# Mutating a minibinder against a lasso peptide B2 protein

The starting design is a 75-residue minibinder that sits against the lasso peptide biosynthesis B2 protein from Xanthomonadaceae, using a loop and two of its helices.

Target sequence: MQKPLGHYTEVVAIVLAAKLRLELLPFAQVLDRVARGRRSAGVWNASSPAPEEDRLIRAAAVFRQVRLFVPVGMRCLIDSLALVKFLQKRKLHANIVFGVAIDPFSAHCWVQAGDLVLNDTLGNVASHIPIRVV

Starting binder: DDDDDFLKASLAGLSYEELIKIFEKVEDKLVEYFDKDSEFVKDFKKALEKLKKNEKYKDENVNKLLYLLIQPFRQ

Computed backbone of the complex, before any changes:
Amino acid sequence: MQKPLGHYTEVVAIVLAAKLRLELLPFAQVLDRVARGRRSAGVWNASSPAPEEDRLIRAAAVFRQVRLFVPVGMRCLIDSLALVKFLQKRKLHANIVFGVAIDPFSAHCWVQAGDLVLNDTLGNVASHIPIRVV
Amino acid sequence: DDDDDFLKASLAGLSYEELIKIFEKVEDKLVEYFDKDSEFVKDFKKALEKLKKNEKYKDENVNKLLYLLIQPFRQ
């Protein structure tokens, strides 16, 4: 339990911080924090090499696994903000994509690095029109 | 800003006019699913009108529309 406990504390802190920022700060400021965190960690683009892709997949898997044990309701916005922060702390870069589906209506967001979707299925993502990338 | 432009090219960015058309379609669906006189639908309509009136504040107005649709405490 030592490794999961170490990550557990970190993931709890990140998830709670994301939840509180959404409750207390203007949404634009929350998104600005995501963009600033990405720039501070270095420049990245969608053409990143395969070795970084493996690190992204593994880190996202760790986050998702640990997240299951965090007693905070699962919401796409909180979880996307938290996952991006978790990755940034590991010098890994990803974006939050906001999308809508029209018929049937759905609004959703997820984390993506280049063409790699980290916290959703490709089928679900493909049913949404991307509106905004942060 | 250059990072945002580069990323949008990677993720198939939308024009200001395309965004408006999409949010108009969303508005039509919202009035189907929710009470058209609810604060939620009224706030969405107001934010969409602001987007339509000023392209200069496109990003700010899009952010408000997205937050209304996806924020954790809306429902």
């Amino acid at each position: 339990m030592q490794k999961p406990l170490g990550h557990y504390t970190e993931v709890v802190a990140i998830v709670l911080a994301a939840k509180l920022r959404l409750e207390l700060l203007p949404f634009a400021q929350v998104l600005d924090r995501v963009a600033r965190g990405r720039r501070s960690a270095g420049v990245w683009n969608a053409s990143s090499p395969a070795p970084e892709e493996d690190r992204l997949i593994r880190a996202a898997a760790v986050f998702r696994q640990v997240r299951l044990f965090v007693p905070v309701g699962m919401r796409c916005l909180i979880d996307s903000l938290a996952l991006v922060k978790f990755l940034q702390k590991r010098k890994l870069h990803a974006n939050i994509v906001f999308g809508v589906a029209i018929d049937p209506f759905s609004a959703h967001c997820w984390v993506q690095a280049g063409d790699l979707v980290l916290n959703d299925t490709l089928g679900n993502v493909a049913s949404h029109i991307p509106i905004r990338v942060v | 800003d250059d990072d945002d432009d580069f990323l949008k090219a990677s993720l198939a960015g939308l024009s200001y006019e395309e965004l408006i058309k999409i949010f108009e379609k969303v508005e039509d669906k919202l009035v189907e699913y929710f009470d058209k006189d609810s604060e939620f639908v009224k706030d969405f309509k107001k934010a969409l009108e602001k987007l339509k009136k000023n392209e200069k504040y496109k990003d700010e107005n899009v952010n408000k529309l997205l937050y209304l649709l996806i924020q954790p405490f809306r429902q």

The binder's L14, L19, I22 and F23 gather around target I131, while L11 rests on target V133. Further along helix 1, V26 and L30 meet target F105, and K29 pairs with target D103. On helix 3, L66 and I70 cover target F98, while D59 and N63 hold target R132.

Every structure here, and every verdict on whether binding rises, falls or holds, is computed rather than measured. Each mutant is built on, and compared with, the incumbent: the best design so far.

## I22V/L66I

What's the call on I22V/L66I: keep, cut or indifferent? Cut; predicted binding is far worse.

In the incumbent, I22 on helix 1 and L66 on helix 3 both touch target I131, with L66 also reaching target F98 and R132. Valine is shorter than isoleucine, and isoleucine branches closer to the backbone than leucine. Either could spoil a close fit, but the mutant has no reliable pose to inspect.

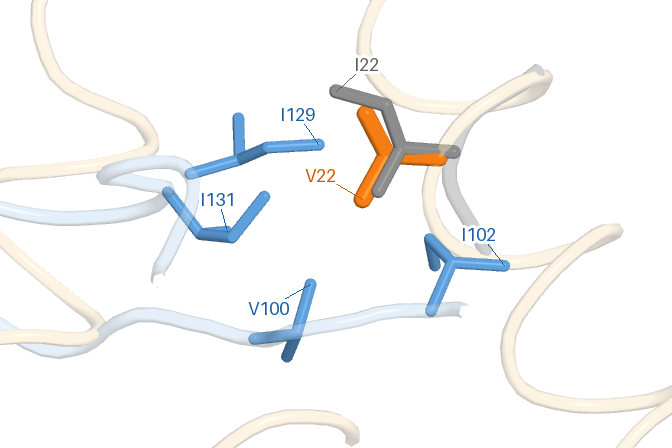
I22V overlaid on the incumbent's pose near target I129 and I131, with the old side chain gray, the new one orange and target residues blue. Each close-up shows one of several predicted models, with close polar atoms joined by dashes; the description keeps to bonds found in a majority of the models.

## L14K/K29R

Would L14K/K29R bind less well than the incumbent? No, it is predicted to bind far better, and both mutations carry forward.

Loop residue 14 trades packing against target I131 for a hydrogen bond to the backbone of target P130. On helix 1, R29 gives up lysine's salt bridge with target D103, stays against target I102 and bonds to its backbone. Long hydrogen-bond donors plausibly suit these backbone oxygens, though neither mutation can take the credit alone.

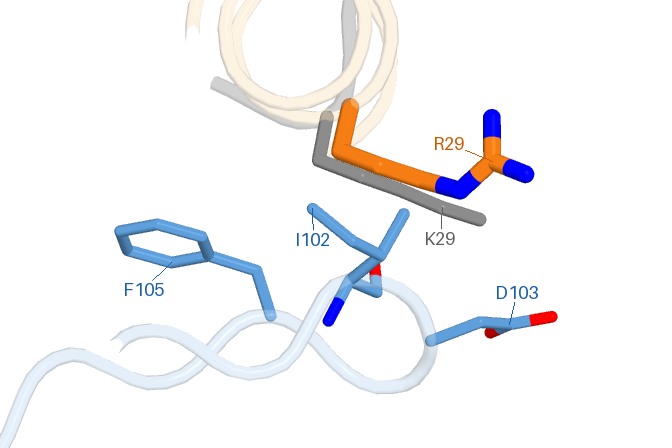
K29R beside target I102, D103 and F105.

## S10G/Y67E

Is S10G/Y67E predicted to improve on the incumbent? No, it is a large step backward.

The loop's S10 hydrogen-bonds to target Q112 and touches target P130, while Y67 on helix 3 leans on target F27. Glycine removes the hydroxyl, and glutamate offers a charge where two aromatic rings meet. The mutant cannot be placed with confidence, so the cause stays open.

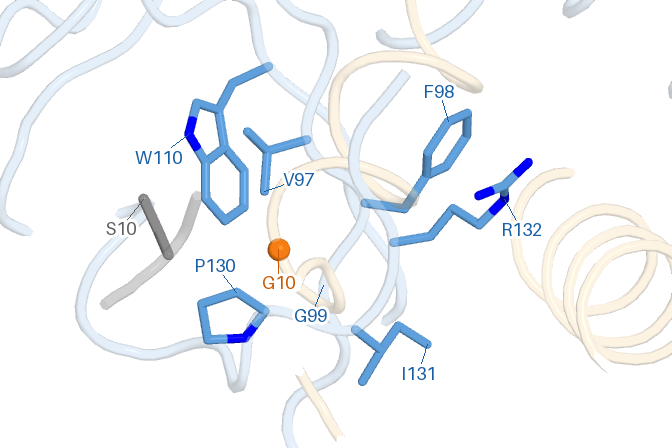
S10G overlaid on the incumbent's pose near target P130, I131 and R132.

## L11E/I22G

Is L11E/I22G likely to strengthen binding? No, it is predicted to weaken it severely.

L11 in the loop lies against target N95, Q112 and V133, and the binder's I22 covers target I131. Charging one hydrophobic side chain and deleting the other probably strips away that packing, and glycine may also loosen helix 1. No convincing complex emerges.

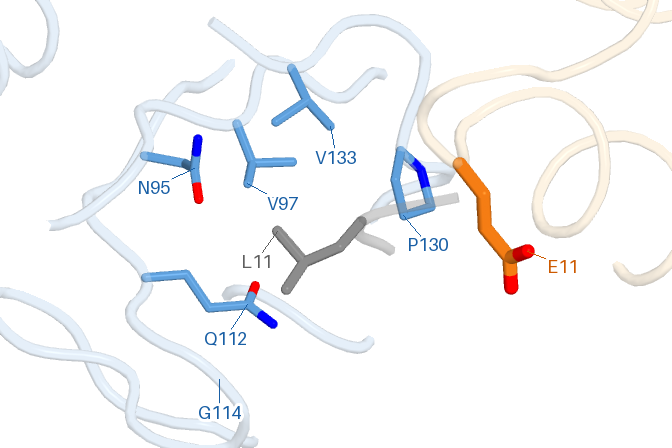
L11E overlaid on the incumbent's pose near target N95, Q112 and V133.

## S10G/V26T

Might S10G/V26T bind more poorly? Yes, far poorer binding is expected.

V26 on helix 1 nestles against target V100 and F105. Threonine has nearly the same shape but brings a hydroxyl, which may be costly in such an oily spot. With S10's bond to target Q112 also removed and the mutant's position uncertain, the two effects cannot be separated.

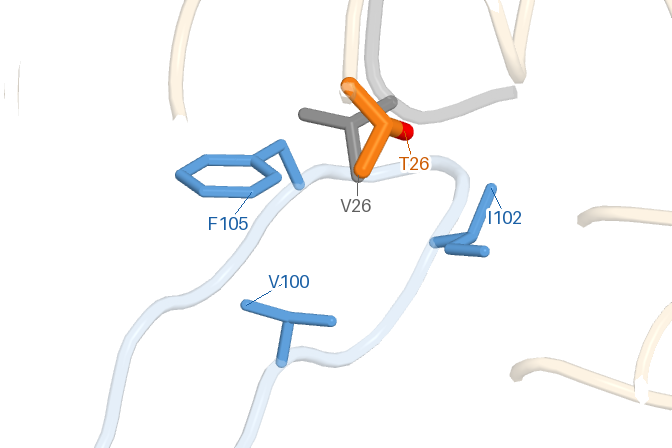
V26T beside target V100, I102 and F105.

## S10L/V26I

Does S10L/V26I improve recognition of the target? No, predicted recognition worsens sharply.

Leucine cannot make the loop serine's hydrogen bond to target Q112, and it needs more room beside target P130. Isoleucine adds bulk where V26 meets target V100 and F105. Crowding is possible at either site, though there is no dependable pose to confirm it.

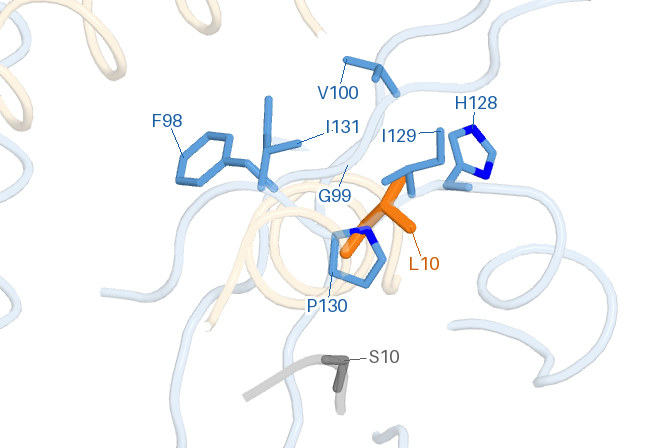
S10L overlaid on the incumbent's pose near target I129, P130 and I131.

## D4R/R29H

Keep, cut or indifferent for D4R/R29H? Cut; modelled binding falls steeply.

D4, in the binder's opening loop, only grazes target D115, and arginine reverses its charge. R29 has a clearer role, bonding to the backbone of target I102, which the shorter histidine may not reach. That remains an inference, since the mutant finds no clear placement.

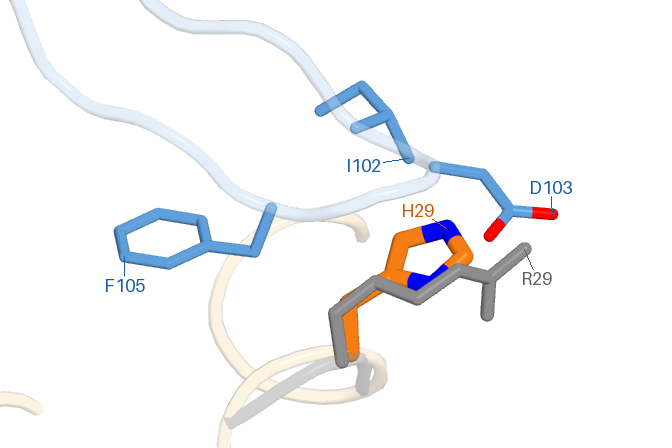
R29H overlaid on the incumbent's pose near target I102, D103 and F105.

## V26I/I70V

Would V26I/I70V bind less well than the incumbent? Yes, the prediction is weaker binding.

I26 keeps valine's partners, target V100 and F105, but the nearby R29 loses its bond to target I102. On helix 3, V70 retains target H108 while exchanging target C76 and C109 for F98 and A107. Either disturbance could account for the decline. Because V26I permits a defined pose here, S10L looks the likelier source of the larger loss in S10L/V26I.

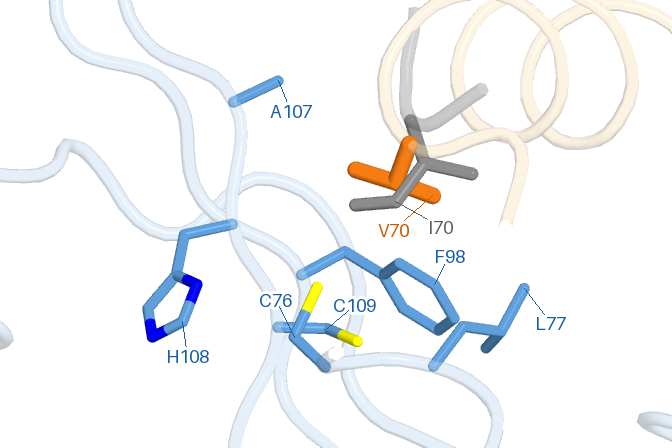
I70V among target C76, F98, A107, H108 and C109.

## D3F/K14L

Is D3F/K14L predicted to be an improvement? No, it is a major setback.

In the loop, D3 touches target L122 and K14 bonds to the backbone of target P130. Phenylalanine replaces a small charged group with a large ring, while leucine restores the starting residue, whose side chain cannot donate that bond. Losing it may matter, but the mutant's contacts are too uncertain to read.

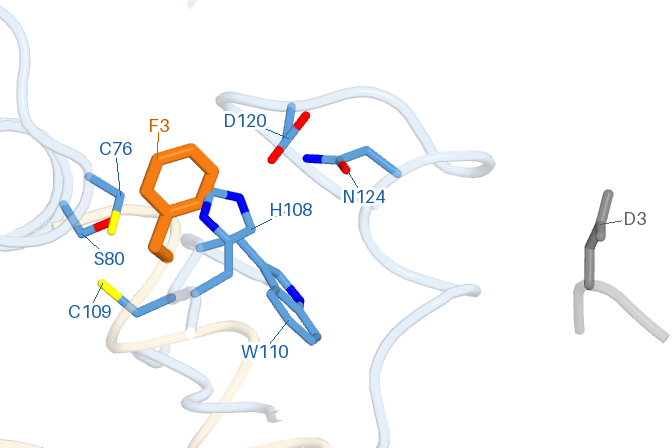
D3F overlaid on the incumbent's pose near target W110, D120 and N124.

## D59R/F73D

Is D59R/F73D likely to strengthen binding? No, much weaker binding is predicted.

Both positions lie on helix 3, where D59 brushes target R132 and F73 rests on target S106 and A107. Arginine could repel target R132, and aspartate would have to shed water to occupy the ring's place. These are chemical guesses, as no trustworthy pose results.

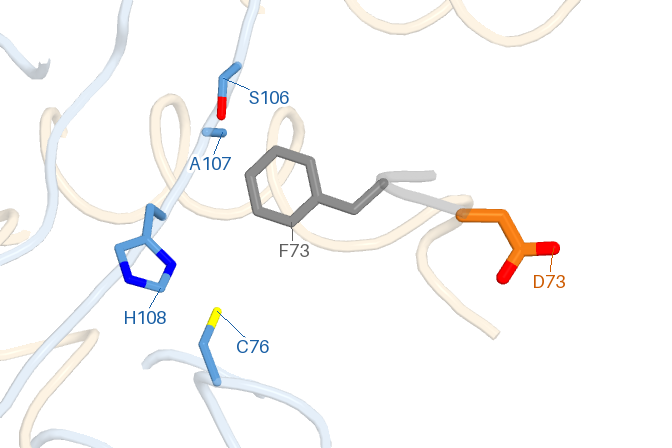
F73D overlaid on the incumbent's pose near target S106, A107 and H108.

## K14I/K25V

Might K14I/K25V bind more poorly? Yes, it is expected to be far worse.

Like leucine, isoleucine at position 14 cannot hydrogen-bond to target P130 through its side chain. On helix 1, K25 lies along target I102, which valine may be too short to cover. The binding geometry is unresolved, but both hydrophobic replacements of K14 accompany large losses, suggesting that its amine matters.

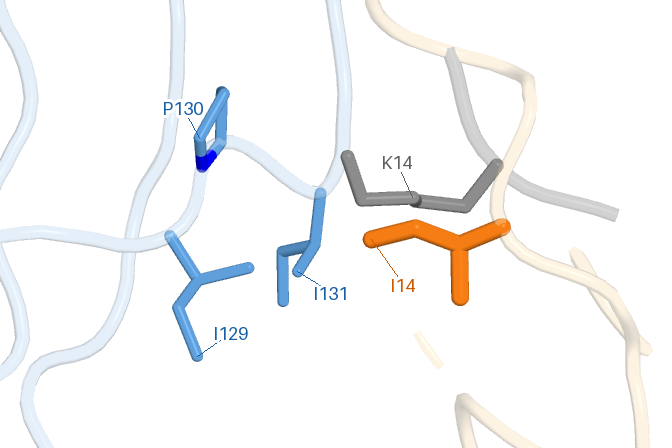
K14I beside target I129, P130 and I131.

## D59E/F73M

Does D59E/F73M improve recognition of the target? Yes, predicted recognition improves, and this mutant becomes the incumbent.

The contacts do not explain why. E59 only skims target R132, as aspartate does, and M73 gives up the ring's contacts with target S106 and A107 without finding a steady partner. Unlike D59R/F73D, this pair keeps position 59 acidic and position 73 hydrophobic, which may be why it is tolerated.

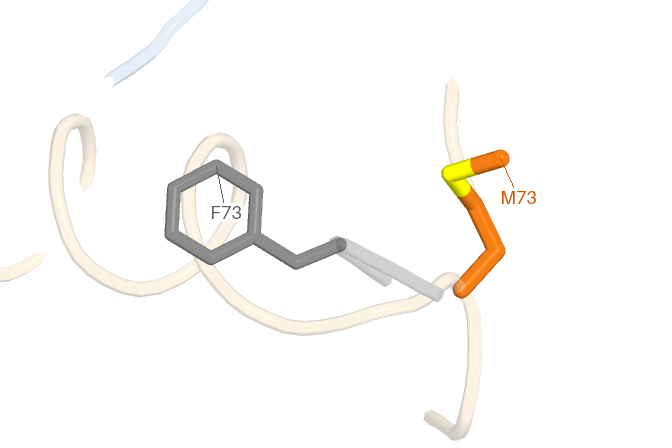
F73M with the old binder overlaid on the new pose and no target residue near enough to draw.

## S10G/L66V

What's the call on S10G/L66V? Indifferent; predicted binding is about flat, so the incumbent stays.

S10 now makes a backbone-to-backbone hydrogen bond with target V133. Glycine preserves it and adds a bond from its own backbone to target R132. V66 keeps target F98, I131 and R132 and picks up target F27, while R29 loses touch with target F105. The gains and losses may simply cancel.

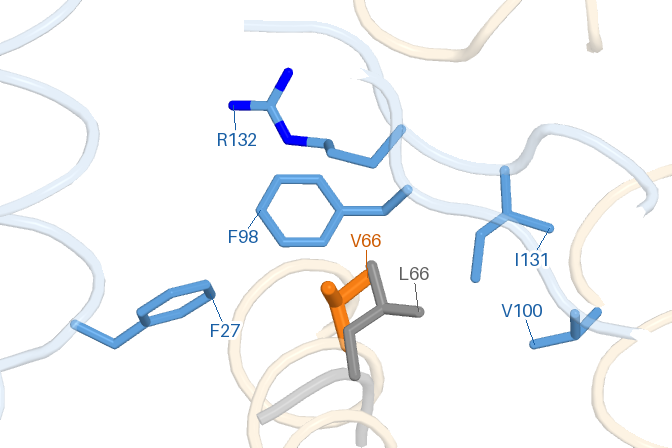
L66V among target F27, F98, I131 and R132.

## F6Y/N63K

Would F6Y/N63K bind less well than the incumbent? Yes, much less well in the prediction.

N63 on helix 3 hydrogen-bonds to target R132. Lysine instead touches target A28 and forms a salt bridge with target D32, while bringing positive charge close to that arginine. In the loop, Y6 grazes target A35, where F6 has no steady partner.

The binder shifts, pulling R29 off target F105 and I70 off target C76 and H108. The new salt bridge apparently cannot pay for this disruption.

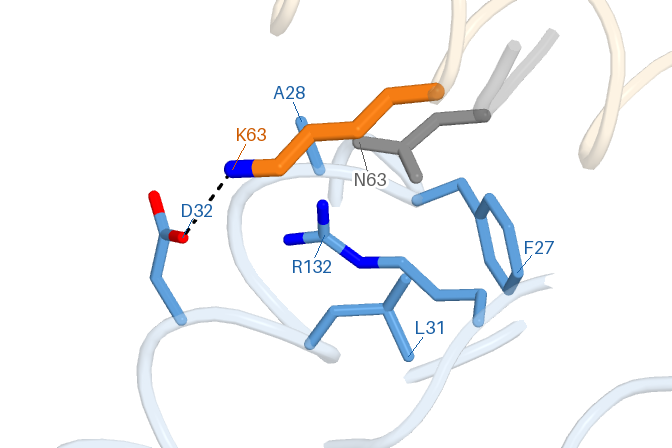
N63K beside target A28, D32 and R132.

## L7M/L30I

Is L7M/L30I predicted to improve on the incumbent? No, the two are roughly equal, and neither mutation is kept.

Loop position 7 has no lasting contact as either leucine or methionine. On helix 1, I30 loses leucine's contact with target F105 at little apparent cost, suggesting that this particular contact is dispensable.

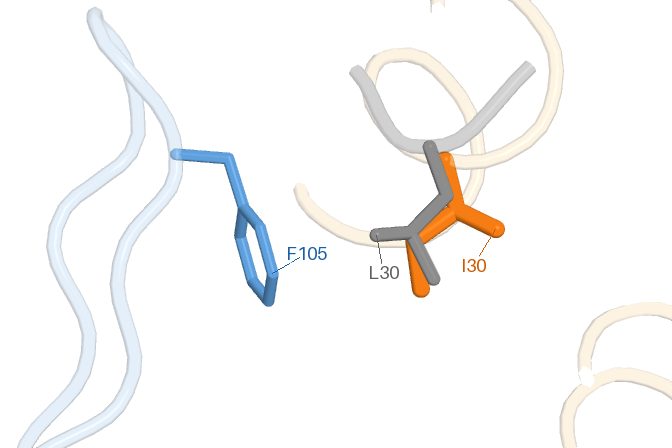
L30I beside target F105.

## K8V/A9V

Is K8V/A9V likely to strengthen binding? No, it is predicted to weaken it.

In the loop, K8 has no steady partner and A9 only brushes target V133, and neither valine holds a contact. Yet the binder moves: S10 loses its backbone bond with target V133, and A12 leaves target P130 and I131. Adjacent valines, branched close to the backbone, may favor a loop shape that fits this target strand poorly.

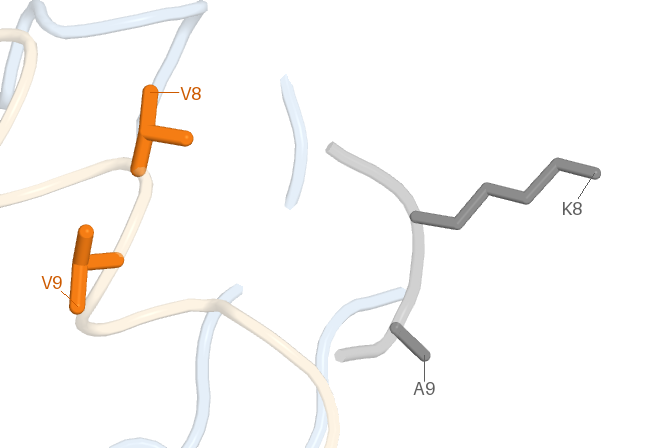
K8V/A9V with the old binder overlaid on the new pose and no target residue near enough to draw.

## S10G/R74D

Might S10G/R74D bind more poorly? No, it is predicted to bind better, and it takes over as the incumbent.

R74, at the end of helix 3, has no stable contact. D74 settles against target R75 and C76, bonding through its backbone to the former and through its side chain to the backbone of target C76 and L77. Aspartate is well suited to accepting bonds from backbone NH groups.

G10 again keeps the bond with target V133 and adds one to target R132, while L7 gains target Q112. The flat result for S10G/L66V points toward R74D as the source of the gain, without isolating it.

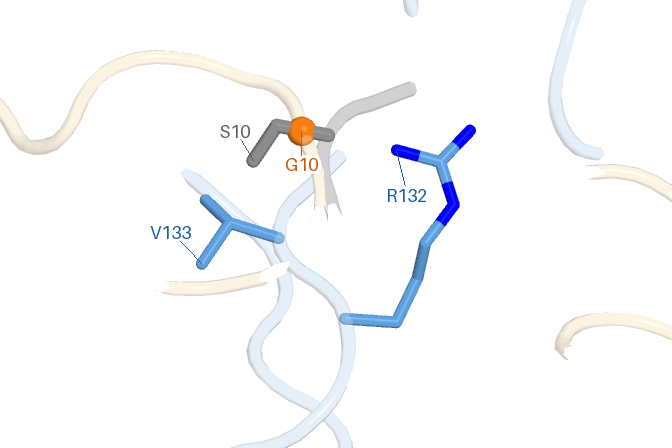
S10G beside target R132 and V133.

## F6M/P72V

Does F6M/P72V improve recognition of the target? Yes, modelled recognition improves, and both mutations carry forward.

Where F6 only skims target G114, the flexible M6 lies against target R38. Position 72 has no steady contact before or after, but elsewhere on helix 3, Y67 gains target L22 and L69 gains target A107. Removing proline may let the helix seat better, though methionine's contact could matter as much.

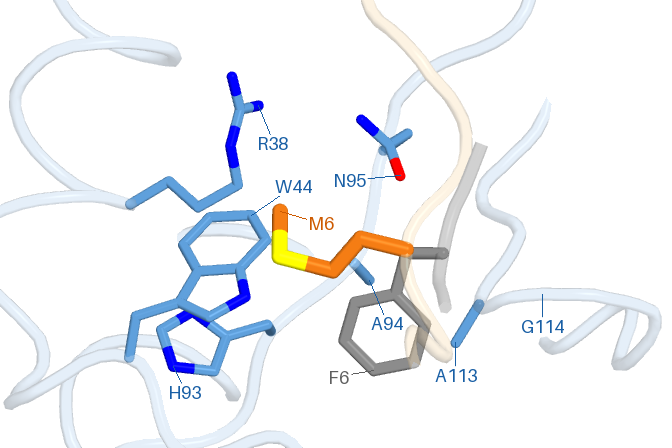
F6M near target R38, N95 and G114.

## D4V/K25I

Keep, cut or indifferent for D4V/K25I? Cut; predicted binding is far worse.

Locally, little changes: V4 brushes target A46 where D4 has no steady partner, and I25 keeps lysine's contact with target I102. Further away, L7 loses target Q112, Y67 loses target L22 and I70 loses target F98. Those losses may explain the drop, but how either mutation causes them is unclear.

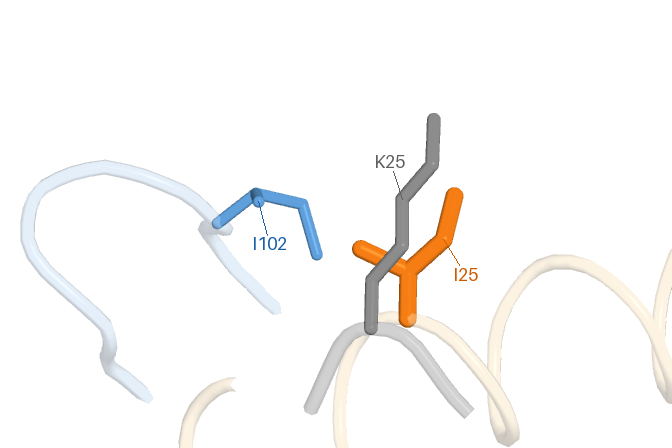
K25I beside target I102.

## The resulting design

The best design overall combines L14K/K29R, D59E/F73M, S10G/R74D and F6M/P72V. It is predicted to bind far better than the start, with a confidently modelled interface.

Final binder: DDDDDMLKAGLAGKSYEELIKIFEKVEDRLVEYFDKDSEFVKDFKKALEKLKKNEKYKEENVNKLLYLLIQVMDQ

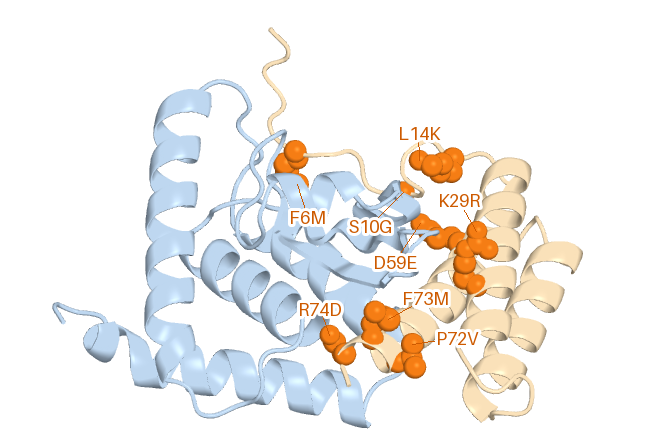
The final complex, with the target pale blue, the binder pale orange and side chains that differ from the start as orange spheres.

## What this target wants

The predictions favor a closely fitted hydrophobic center. The binder's I22, F23 and L66 cover target I131, V26 meets target V100 and F105, and Y67 lies on target L22, F27 and L77. I70 sits among target C76, F98 and H108, flanked by L69 and M73, which both reach target F105 and A107 in the final model.

Around that center, they favor hydrogen bonds to the target's backbone: long donors at binder positions 14 and 29 for target P130 and I102, and aspartate at 74 for target C76. Target R132 is best matched by an acid at 59, which forms a salt bridge in the final model, and a neutral amide at 63. The binder's loop fares best with glycine at 10, pairing with target V133, and hydrophobic side chains at 6 and 7.

Since the mutations come in pairs, the warnings are tentative. The predictions argue against positive charge near target R132, hydrophobic replacements for K14, acids at binder positions 11, 67 or 73, and valines at 8 and 9. Shrinking I22 or I70, altering V26 and putting a branched residue in place of K25 all accompany losses too, so even a conservative swap needs checking against the whole interface.